Designing a minibinder for a ribosomal-protein-alanine N-acetyltransferase

How can a small protein cover exposed aromatic rings while also accommodating the charges scattered around them? That is the problem at this site on the ribosomal-protein-alanine N-acetyltransferase from Nitrososphaerota, where tyrosines, a tryptophan and histidines lie among acidic and basic side chains. All structures and binding effects here are computational predictions, with no experimental measurement behind them.

Target sequence: MKIVIRAFRPSDIEDVCRIEKESFKDPWPCYVFTYLHTKNPGSIKVALVNEKLVGYVVFDVEERDGKKVGHILNLAVEQGFRRMGIGRALMEAAISYVKGSGVNEVWLEVRESNTVARKFYLSIGFVEKGRINRYYHDEDAIVMYKEIE

Starting binder, 80 residues: EETEEEEEELVEKAFDKVFEIVEKKKKDETNNLVLRRKEDDYRIYLNGELVLETSNKDLANPFFRVLRSFGNIKIEIIDE

This is the structural model for those sequences.
Amino acid sequence: MKIVIRAFRPSDIEDVCRIEKESFKDPWPCYVFTYLHTKNPGSIKVALVNEKLVGYVVFDVEERDGKKVGHILNLAVEQGFRRMGIGRALMEAAISYVKGSGVNEVWLEVRESNTVARKFYLSIGFVEKGRINRYYHDEDAIVMYKEIE
Amino acid sequence: EETEEEEEELVEKAFDKVFEIVEKKKKDETNNLVLRRKEDDYRIYLNGELVLETSNKDLANPFFRVLRSFGNIKIEIIDE
């Protein structure tokens, strides 16, 4: 099985939105992906298996207290394609991209109840650093952090 | 209720307003992003200025999380 990671294209929007709606109980509005791509074309990467789009990662470089940090905004893999290394490949691509911008740390938020995702992030070097009360409306977020060399 | 086209227009206007406000600030200057939630009334403010008002929790909540990535943002969530 060959995983291809590439930049998002506007023609990917239907597949990205389908996966978003299937993956989250509070999915992003579809047109958010289009707007983010327009403002920063490098902020979205997609994963393909046998030319089928099966996942994506959205990320950016932010300024925090005078330094640049990476922020993973969204990550999804189609249900039938999970546990095949696709999420790791997407995260590696995002981290490599932000490292090229002079970033030495990456942050993300994850639902407290999402133990599968939390274990996944721990397995790729993130650590749990904090909590944001009711960040997801119905649930707290766990804040996670990874230092990149 | 809002159609998909009406929601797109709301998001478009909110993004435009957020970019305008952030561009007027220095890069190091903190922007305050506030989400107020009261039953079916959802309001997002940036530096005290209303940028989105909707009854749709499935628009307001995920959009708030997207907006925190634009600039030097400090967030606050207020449940009433």
């Amino acid at each position: 099985m060959k995983i291809v990671i590439r930049a998002f294209r506007p023609s990917d929007i239907e597949d990205v939105c389908r996966i978003e709606k299937e993956s989250f109980k509070d999915p992003w509005p579809c047109y958010v992906f289009t707007y983010l791509h327009t403002k920063n074309p490098g902020s979205i990467k997609v994963a393909l298996v046998n030319e089928k789009l099966v996942g994506y990662v959205v990320f950016d470089v932010e300024e925090r207290d005078g330094k640049k940090v990476g922020h993973i905004l969204n990550l999804a893999v189609e249900q039938g394609f999970r546990r095949m290394g696709i999420g790791r490949a997407l995260m590696e691509a995002a981290i490599s991209y932000v490292k090229g911008s002079g970033v030495n740390e990456v942050w993300l938020e994850v639902r407290e109840s999402n133990t599968v995702a939390r274990k996944f992030y721990l397995s790729i070097g993130f650590v749990e650093k904090g909590r944001i009360n009711r960040y997801y409306h119905d649930e707290d977020a766990i804040v996670m952090y990874k230092e990149i060399e | 209720e809002e159609t998909e086209e009406e929601e797109e227009e709301l998001v478009e206007k909110a993004f435009d307003k957020v970019f305008e406000i952030v561009e007027k600030k220095k890069k190091d200057e903190t922007n305050n992003l506030v989400l107020r939630r009261k039953e079916d009334d959802y309001r997002i403010y940036l530096n005290g200025e209303l940028v989105l008002e909707t009854s749709n929790k499935d628009l307001a909540n995920p959009f708030f999380r997207v907006l925190r990535s634009f600039g030097n943002i400090k967030i606050e969530i207020i449940d009433e």

The binder's first helix lies along target Y31 and Y35, its second reaches target W28 and Y135, and its strands meet the target loop from R134 to H137. Every replacement is made in the binder. Each step is compared with the current lead, initially the starting design.

Step 1. What do E4Q and E8R do in the first helix?

Prediction: Computed binding stays about the same, and the lead is unchanged. Binder position 4 only grazes target Y31 before and after, while arginine at 8 rests against that ring as glutamate did. The contact seems to accept either charge.

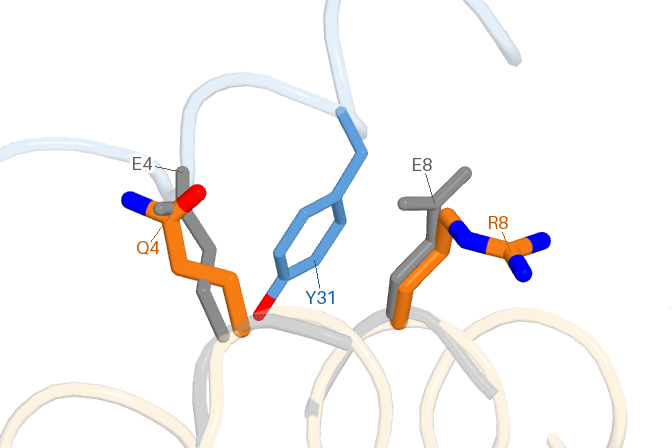
E8R and E4Q beside target Y31, with old side chains gray, new ones orange and target residues blue. Here and below, any dashes link polar atoms that lie close in one sampled model; the text follows the consensus of the predictions, so the two can differ.

Step 2. How does the binder fare with E12K and P62I, one in each helix?

Prediction: The pair is predicted to strengthen binding and enters the current lead. Binder I62 covers target W28 and P29 as proline did, and may suit a helix better. K12 largely withdraws from target Y35, while binder D16 gains a hydrogen bond there and a salt bridge to target K39. Neither replacement can be credited separately.

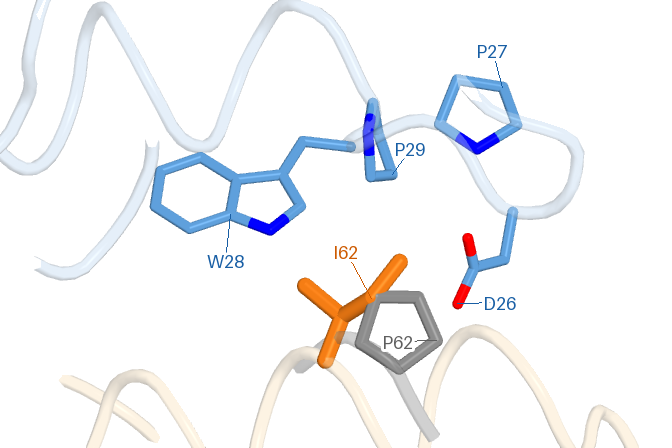
P62I with target D26, P27, W28 and P29.

Step 3. What follows from D16E and F19D in the first helix, with D58Y in the second?

Prediction: They are predicted to be tolerated without gain, so the lead stays. Binder E16 gives up aspartate's bonds to target Y35 and K39, but D19 hydrogen-bonds to Y35, perhaps compensating. Y58 lies against target D26, as aspartate did.

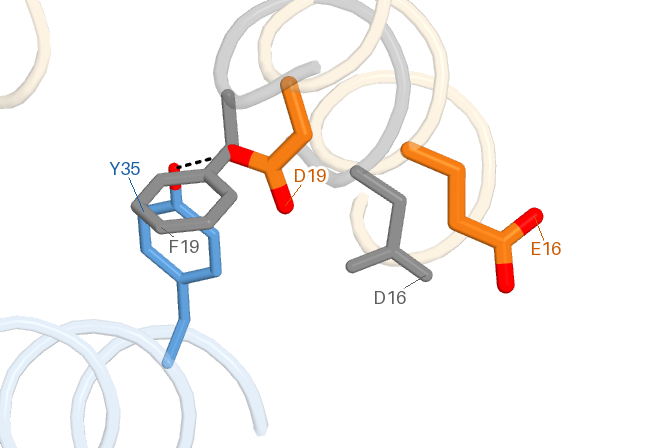
F19D and D16E near target Y35, with the old binder overlaid on the new pose.

Step 4. What happens with V11I, I62F, V66A and I75V together?

Prediction: Computed binding goes down sharply, no reliable pose emerges, and the set is dropped. In the lead, binder V11 touches target Y31, I62 and V66 share target W28, and I75 meets target I132 and Y135. All remain nonpolar, so a poorer fit is plausible, though the cause cannot be located.

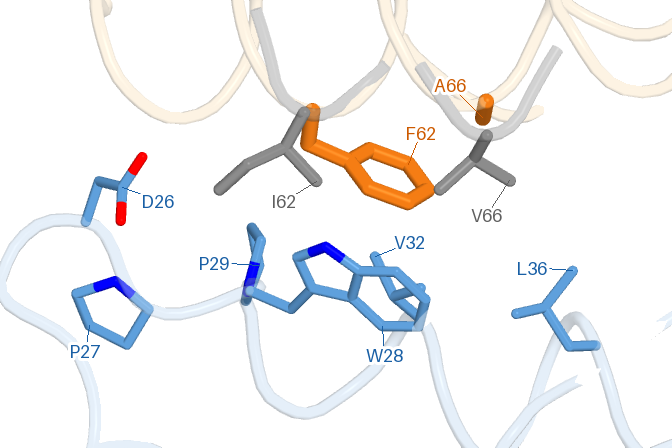
I62F and V66A with target D26, P27, W28, P29, V32 and L36.

Step 5. What about F19D and D58Y alone?

Prediction: Computed binding is essentially level, and the lead stands. Where binder F19 brushed target K39, D19 forms a salt bridge and also hydrogen-bonds to target Y35. Y58 stays against target D26. Binder E7 and E8 lose contacts with target Y31, possibly offsetting the new bonds. Comparison with step 3 suggests that D16E matters little here.

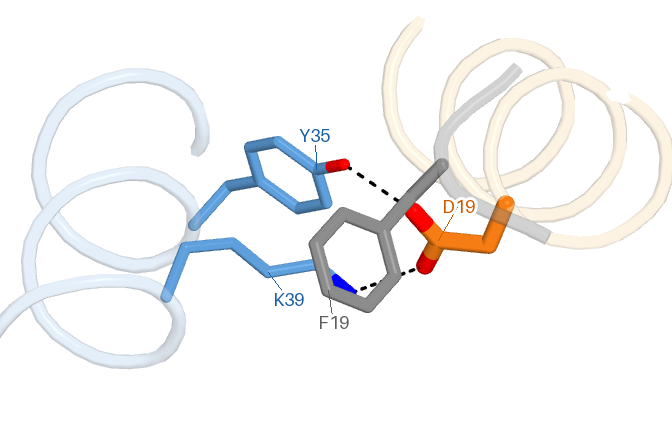
F19D near target Y35 and K39, with the old binder overlaid on the new pose.

Step 6. How do E7K, F70N and D79L affect the design?

Prediction: They are predicted to weaken binding and are not kept. Binder K7 loses glutamate's hydrogen bond to target Y31, the small polar N70 abandons phenylalanine's contact with target Y35, and L79 cannot retain the salt bridge to target R134. The pose also shifts, and any of these losses could contribute.

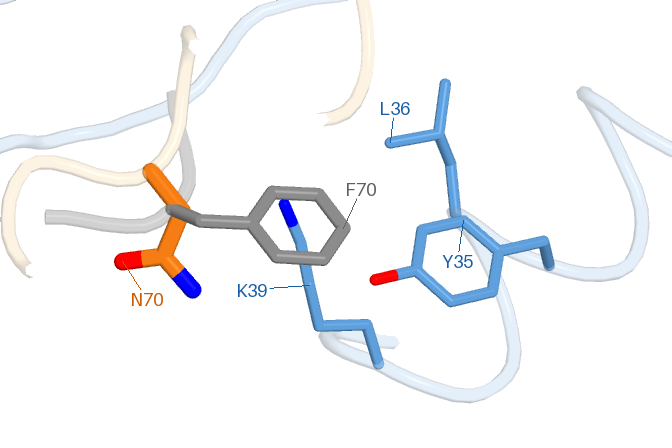
F70N with target Y35, L36 and K39.

Step 7. What comes of E8F and D16L in the first helix, plus I73A in a strand?

Prediction: This variant is expected to be a much weaker binder and is discarded. Binder F8 still touches target Y31, but L16 loses aspartate's bonds to target Y35 and K39. Step 3 gives those up harmlessly, albeit with D19 stepping in, so they may not explain the drop. Position 73 has no lasting target contact, though shrinking it could loosen the binder's fold.

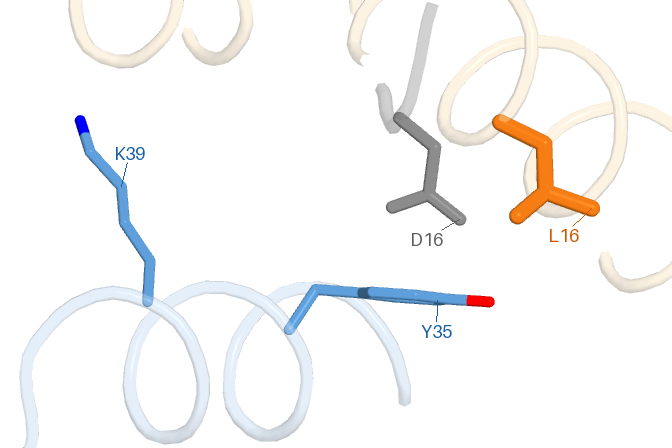
D16L with target Y35 and K39.

Step 8. What is the effect of E7V, F19M, K27P and I44V?

Prediction: The combination is predicted to be advantageous and becomes the current lead. Binder V7 trades glutamate's hydrogen bond to target Y31 for nonpolar contact with target P29. Flexible M19 settles against target Y35 and K39, whereas phenylalanine only skimmed K39. P27 and V44 lie off the interface. Binder F15 gains target V32 while D16 loses its bonds, suggesting that closer packing can outweigh polar contacts here.

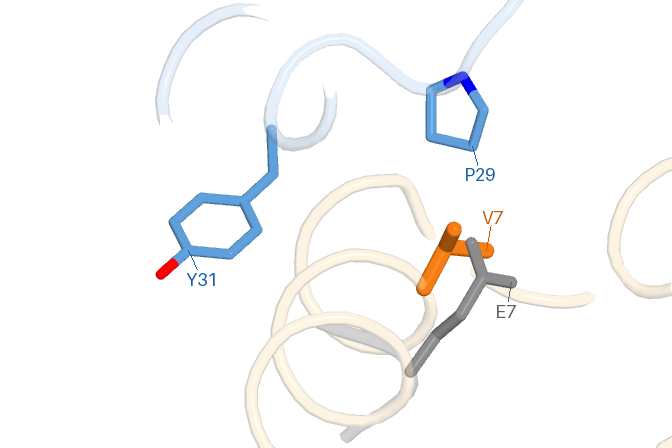
E7V with target P29 and Y31.

Step 9. What do D58Y and D79E, in the last strand, bring?

Prediction: Computed binding hardly moves, and neither is adopted. Binder Y58 removes a negative charge beside target D26, and the longer E79 forms a salt bridge with target R134, which aspartate scarcely reaches in this lead. The contacts do not explain why these sensible changes bring no gain.

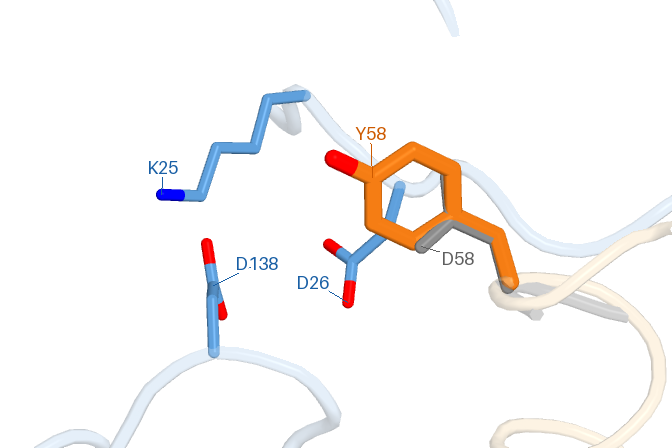
D58Y with target K25, D26 and D138.

Step 10. How does D79E fare alongside E8K and D41V?

Prediction: Computed binding goes up, and all three join the current lead. Binder E79 again bridges to target R134, K8 rests on target Y31 as glutamate did, and strand position 41 stays clear of the target. Since the same bridge brings no net gain in step 9, the other replacements may matter, perhaps through overall charge or valine's preference for strands.

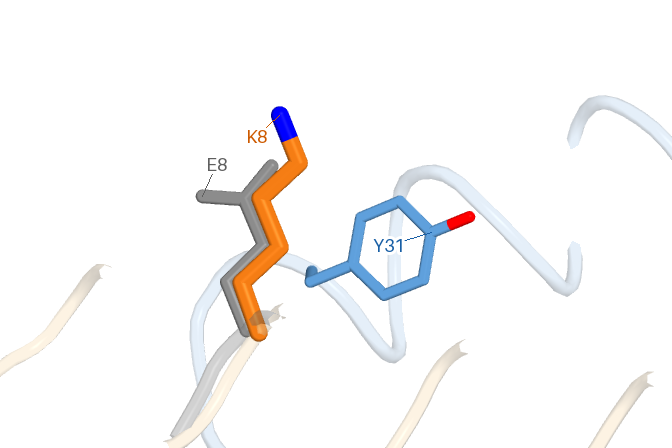
E8K with target Y31.

Step 11. What results from M19D, E49Q and D58Y?

Prediction: This design is expected to be a weaker binder, so the lead holds. Binder D19 exchanges methionine's packing against target K39 for a salt bridge and a hydrogen bond to target Y35, while F15 loses target V32. Y58 remains beside target D26, and Q49 is outside the interface. Aspartate at 19 may match the earlier phenylalanine yet fall short of methionine, although this is not isolated.

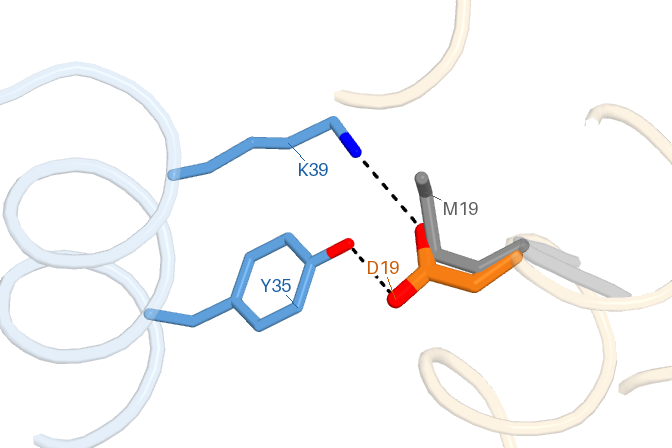
M19D with target Y35 and K39.

Step 12. What happens with Y42K in a strand and S55K in a loop?

Prediction: Both are predicted to be tolerated, with no advantage, and are left out. Binder K42 hydrogen-bonds to target H137 in place of tyrosine's ring contact, and position 55 stays away from the target. H137 appears to accept either kind of partner.

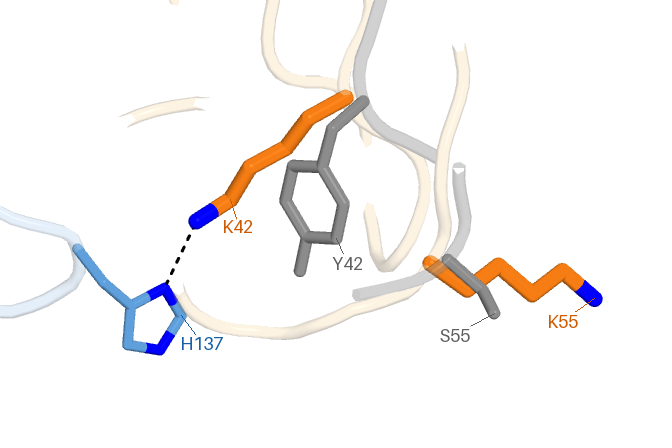
Y42K and S55K with target H137.

Step 13. How do K12Q, M19L, K57L and F70N play out?

Prediction: They are predicted to weaken binding greatly and are rejected. Binder Q12 keeps lysine's contact with target Y31, but L19 retreats from target K39 and L57 loses target H137. N70 forfeits phenylalanine's contacts with target Y35, L36 and K39. Together with step 6, this suggests that position 70 needs a large nonpolar side chain.

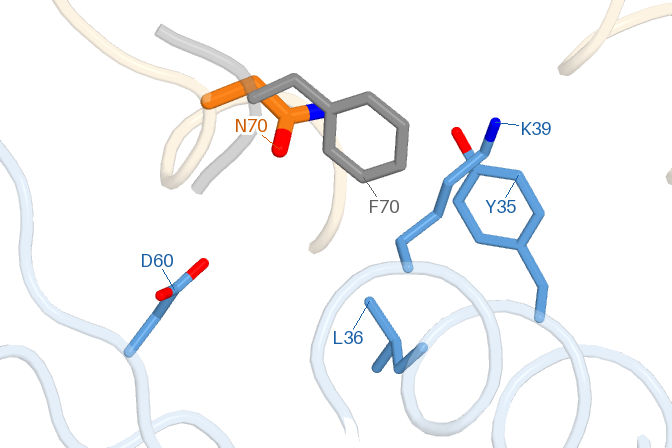
F70N with target Y35, L36, K39 and D60.

Step 14. What do E4G, V7L and R65H do?

Prediction: Computed binding falls steeply, the binder cannot be placed with confidence, and the lead is retained. In the lead, binder R65 pairs with target D26 and lies along target Y135 and Y136, roles that a shorter, mostly neutral histidine would struggle to combine. Glycine could also destabilize the first helix, and leucine may fit target P29 less well than valine.

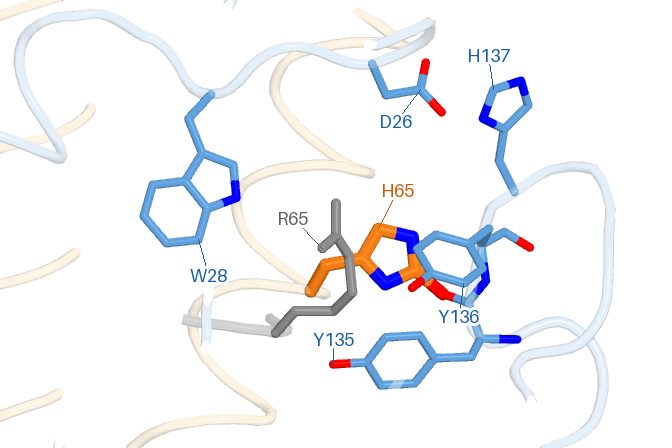
R65H with target D26, W28, Y135, Y136 and H137.

Step 15. What is the outcome of V7L, M19P, D58L and R68A?

Prediction: The set is predicted to be severely damaging and is not carried forward. Binder A68 loses arginine's salt bridge to target E109, its contact with target H71 and its hydrogen bond to target Y135. L7 leaves target P29, and P19, a likely helix breaker, leaves target K39. L58 touches target D26 and H137, but the losses seem to dominate.

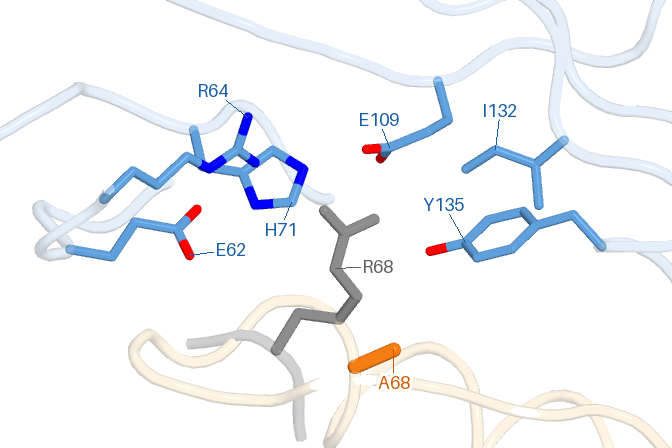
R68A with target E62, R64, H71, E109, I132 and Y135.

Step 16. What about D58E, R65Y and F70H, all in the second helix?

Prediction: A far weaker binder is expected, with no trustworthy pose, so the lead stays. Binder E58 keeps a negative charge at a position near target D26, Y65 cannot supply arginine's salt bridge to it, and H70 is more polar than the phenylalanine that covered target L36. Positions 65 and 70 are again plausible causes.

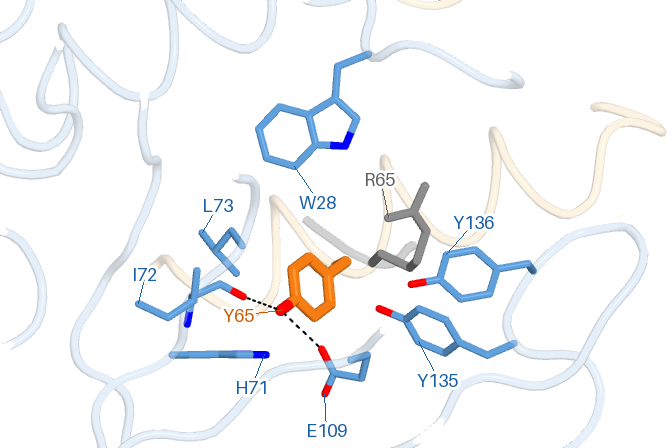
R65Y with target W28, H71, I72, L73, E109, Y135 and Y136.

Step 17. What follows from M19L, R37K, K57F and S69D?

Prediction: Computed binding drops heavily, the pose is uncertain, and none is kept. In the lead, binder M19 meets target K39, R37 hydrogen-bonds to the backbone of target R134, and K57 touches target H137. All these contacts are put at risk. Binder S69 sits near target D60 and E62, which could repel an aspartate.

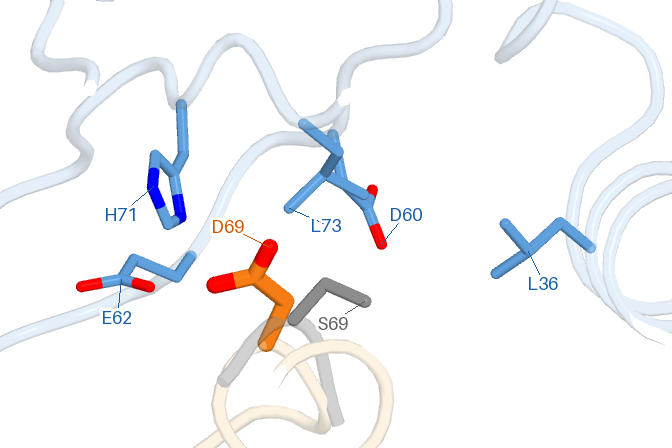
S69D with target L36, D60, E62, H71 and L73.

The best design overall comes from step 10 and carries E7V, E8K, E12K, F19M, K27P, D41V, I44V, P62I and D79E. It is expected to be a much stronger binder than the start, and its interface is modelled with confidence.

Final binder: EETEEEVKELVKKAFDKVMEIVEKKKPDETNNLVLRRKEDVYRVYLNGELVLETSNKDLANIFFRVLRSFGNIKIEIIEE

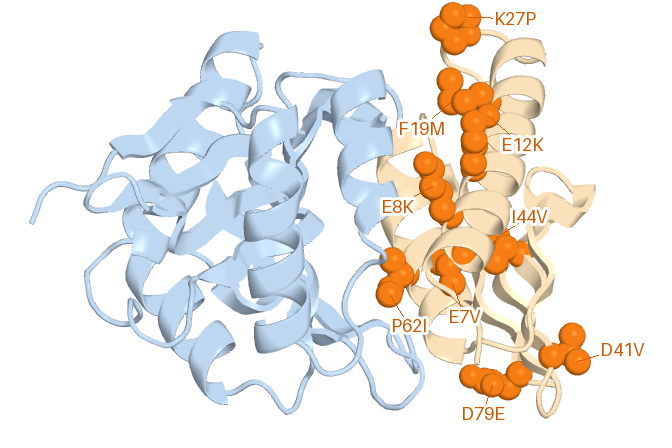
The final complex, with the target pale blue, the binder pale orange and side chains that differ from the start as orange spheres.

What does this target want from a binder? Because replacements come in groups, single positions are judged by inference. The predictions favor a well-fitted nonpolar surface, with binder I62 and V66 over target W28, F70 against target Y35 and L36, and I75 and I77 against target Y135. Along the first helix they favor valine at 7 for target P29, valine at 11 for target Y31, phenylalanine at 15 for target V32 and Y35, and methionine at 19 for target K39.

They also favor arginines at binder 65 and 68, which reach target D26 and E109 while lying along target Y135, and an acid at 79 long enough to meet target R134. Binder positions 8, 42 and 58 appear more permissive.

The predictions argue against replacing either arginine, making position 70 polar, resizing the side chains around target W28 together, placing an acid at 69, or putting glycine or proline within the first helix. An added salt bridge does not by itself ensure stronger computed binding, particularly when it costs nonpolar contact.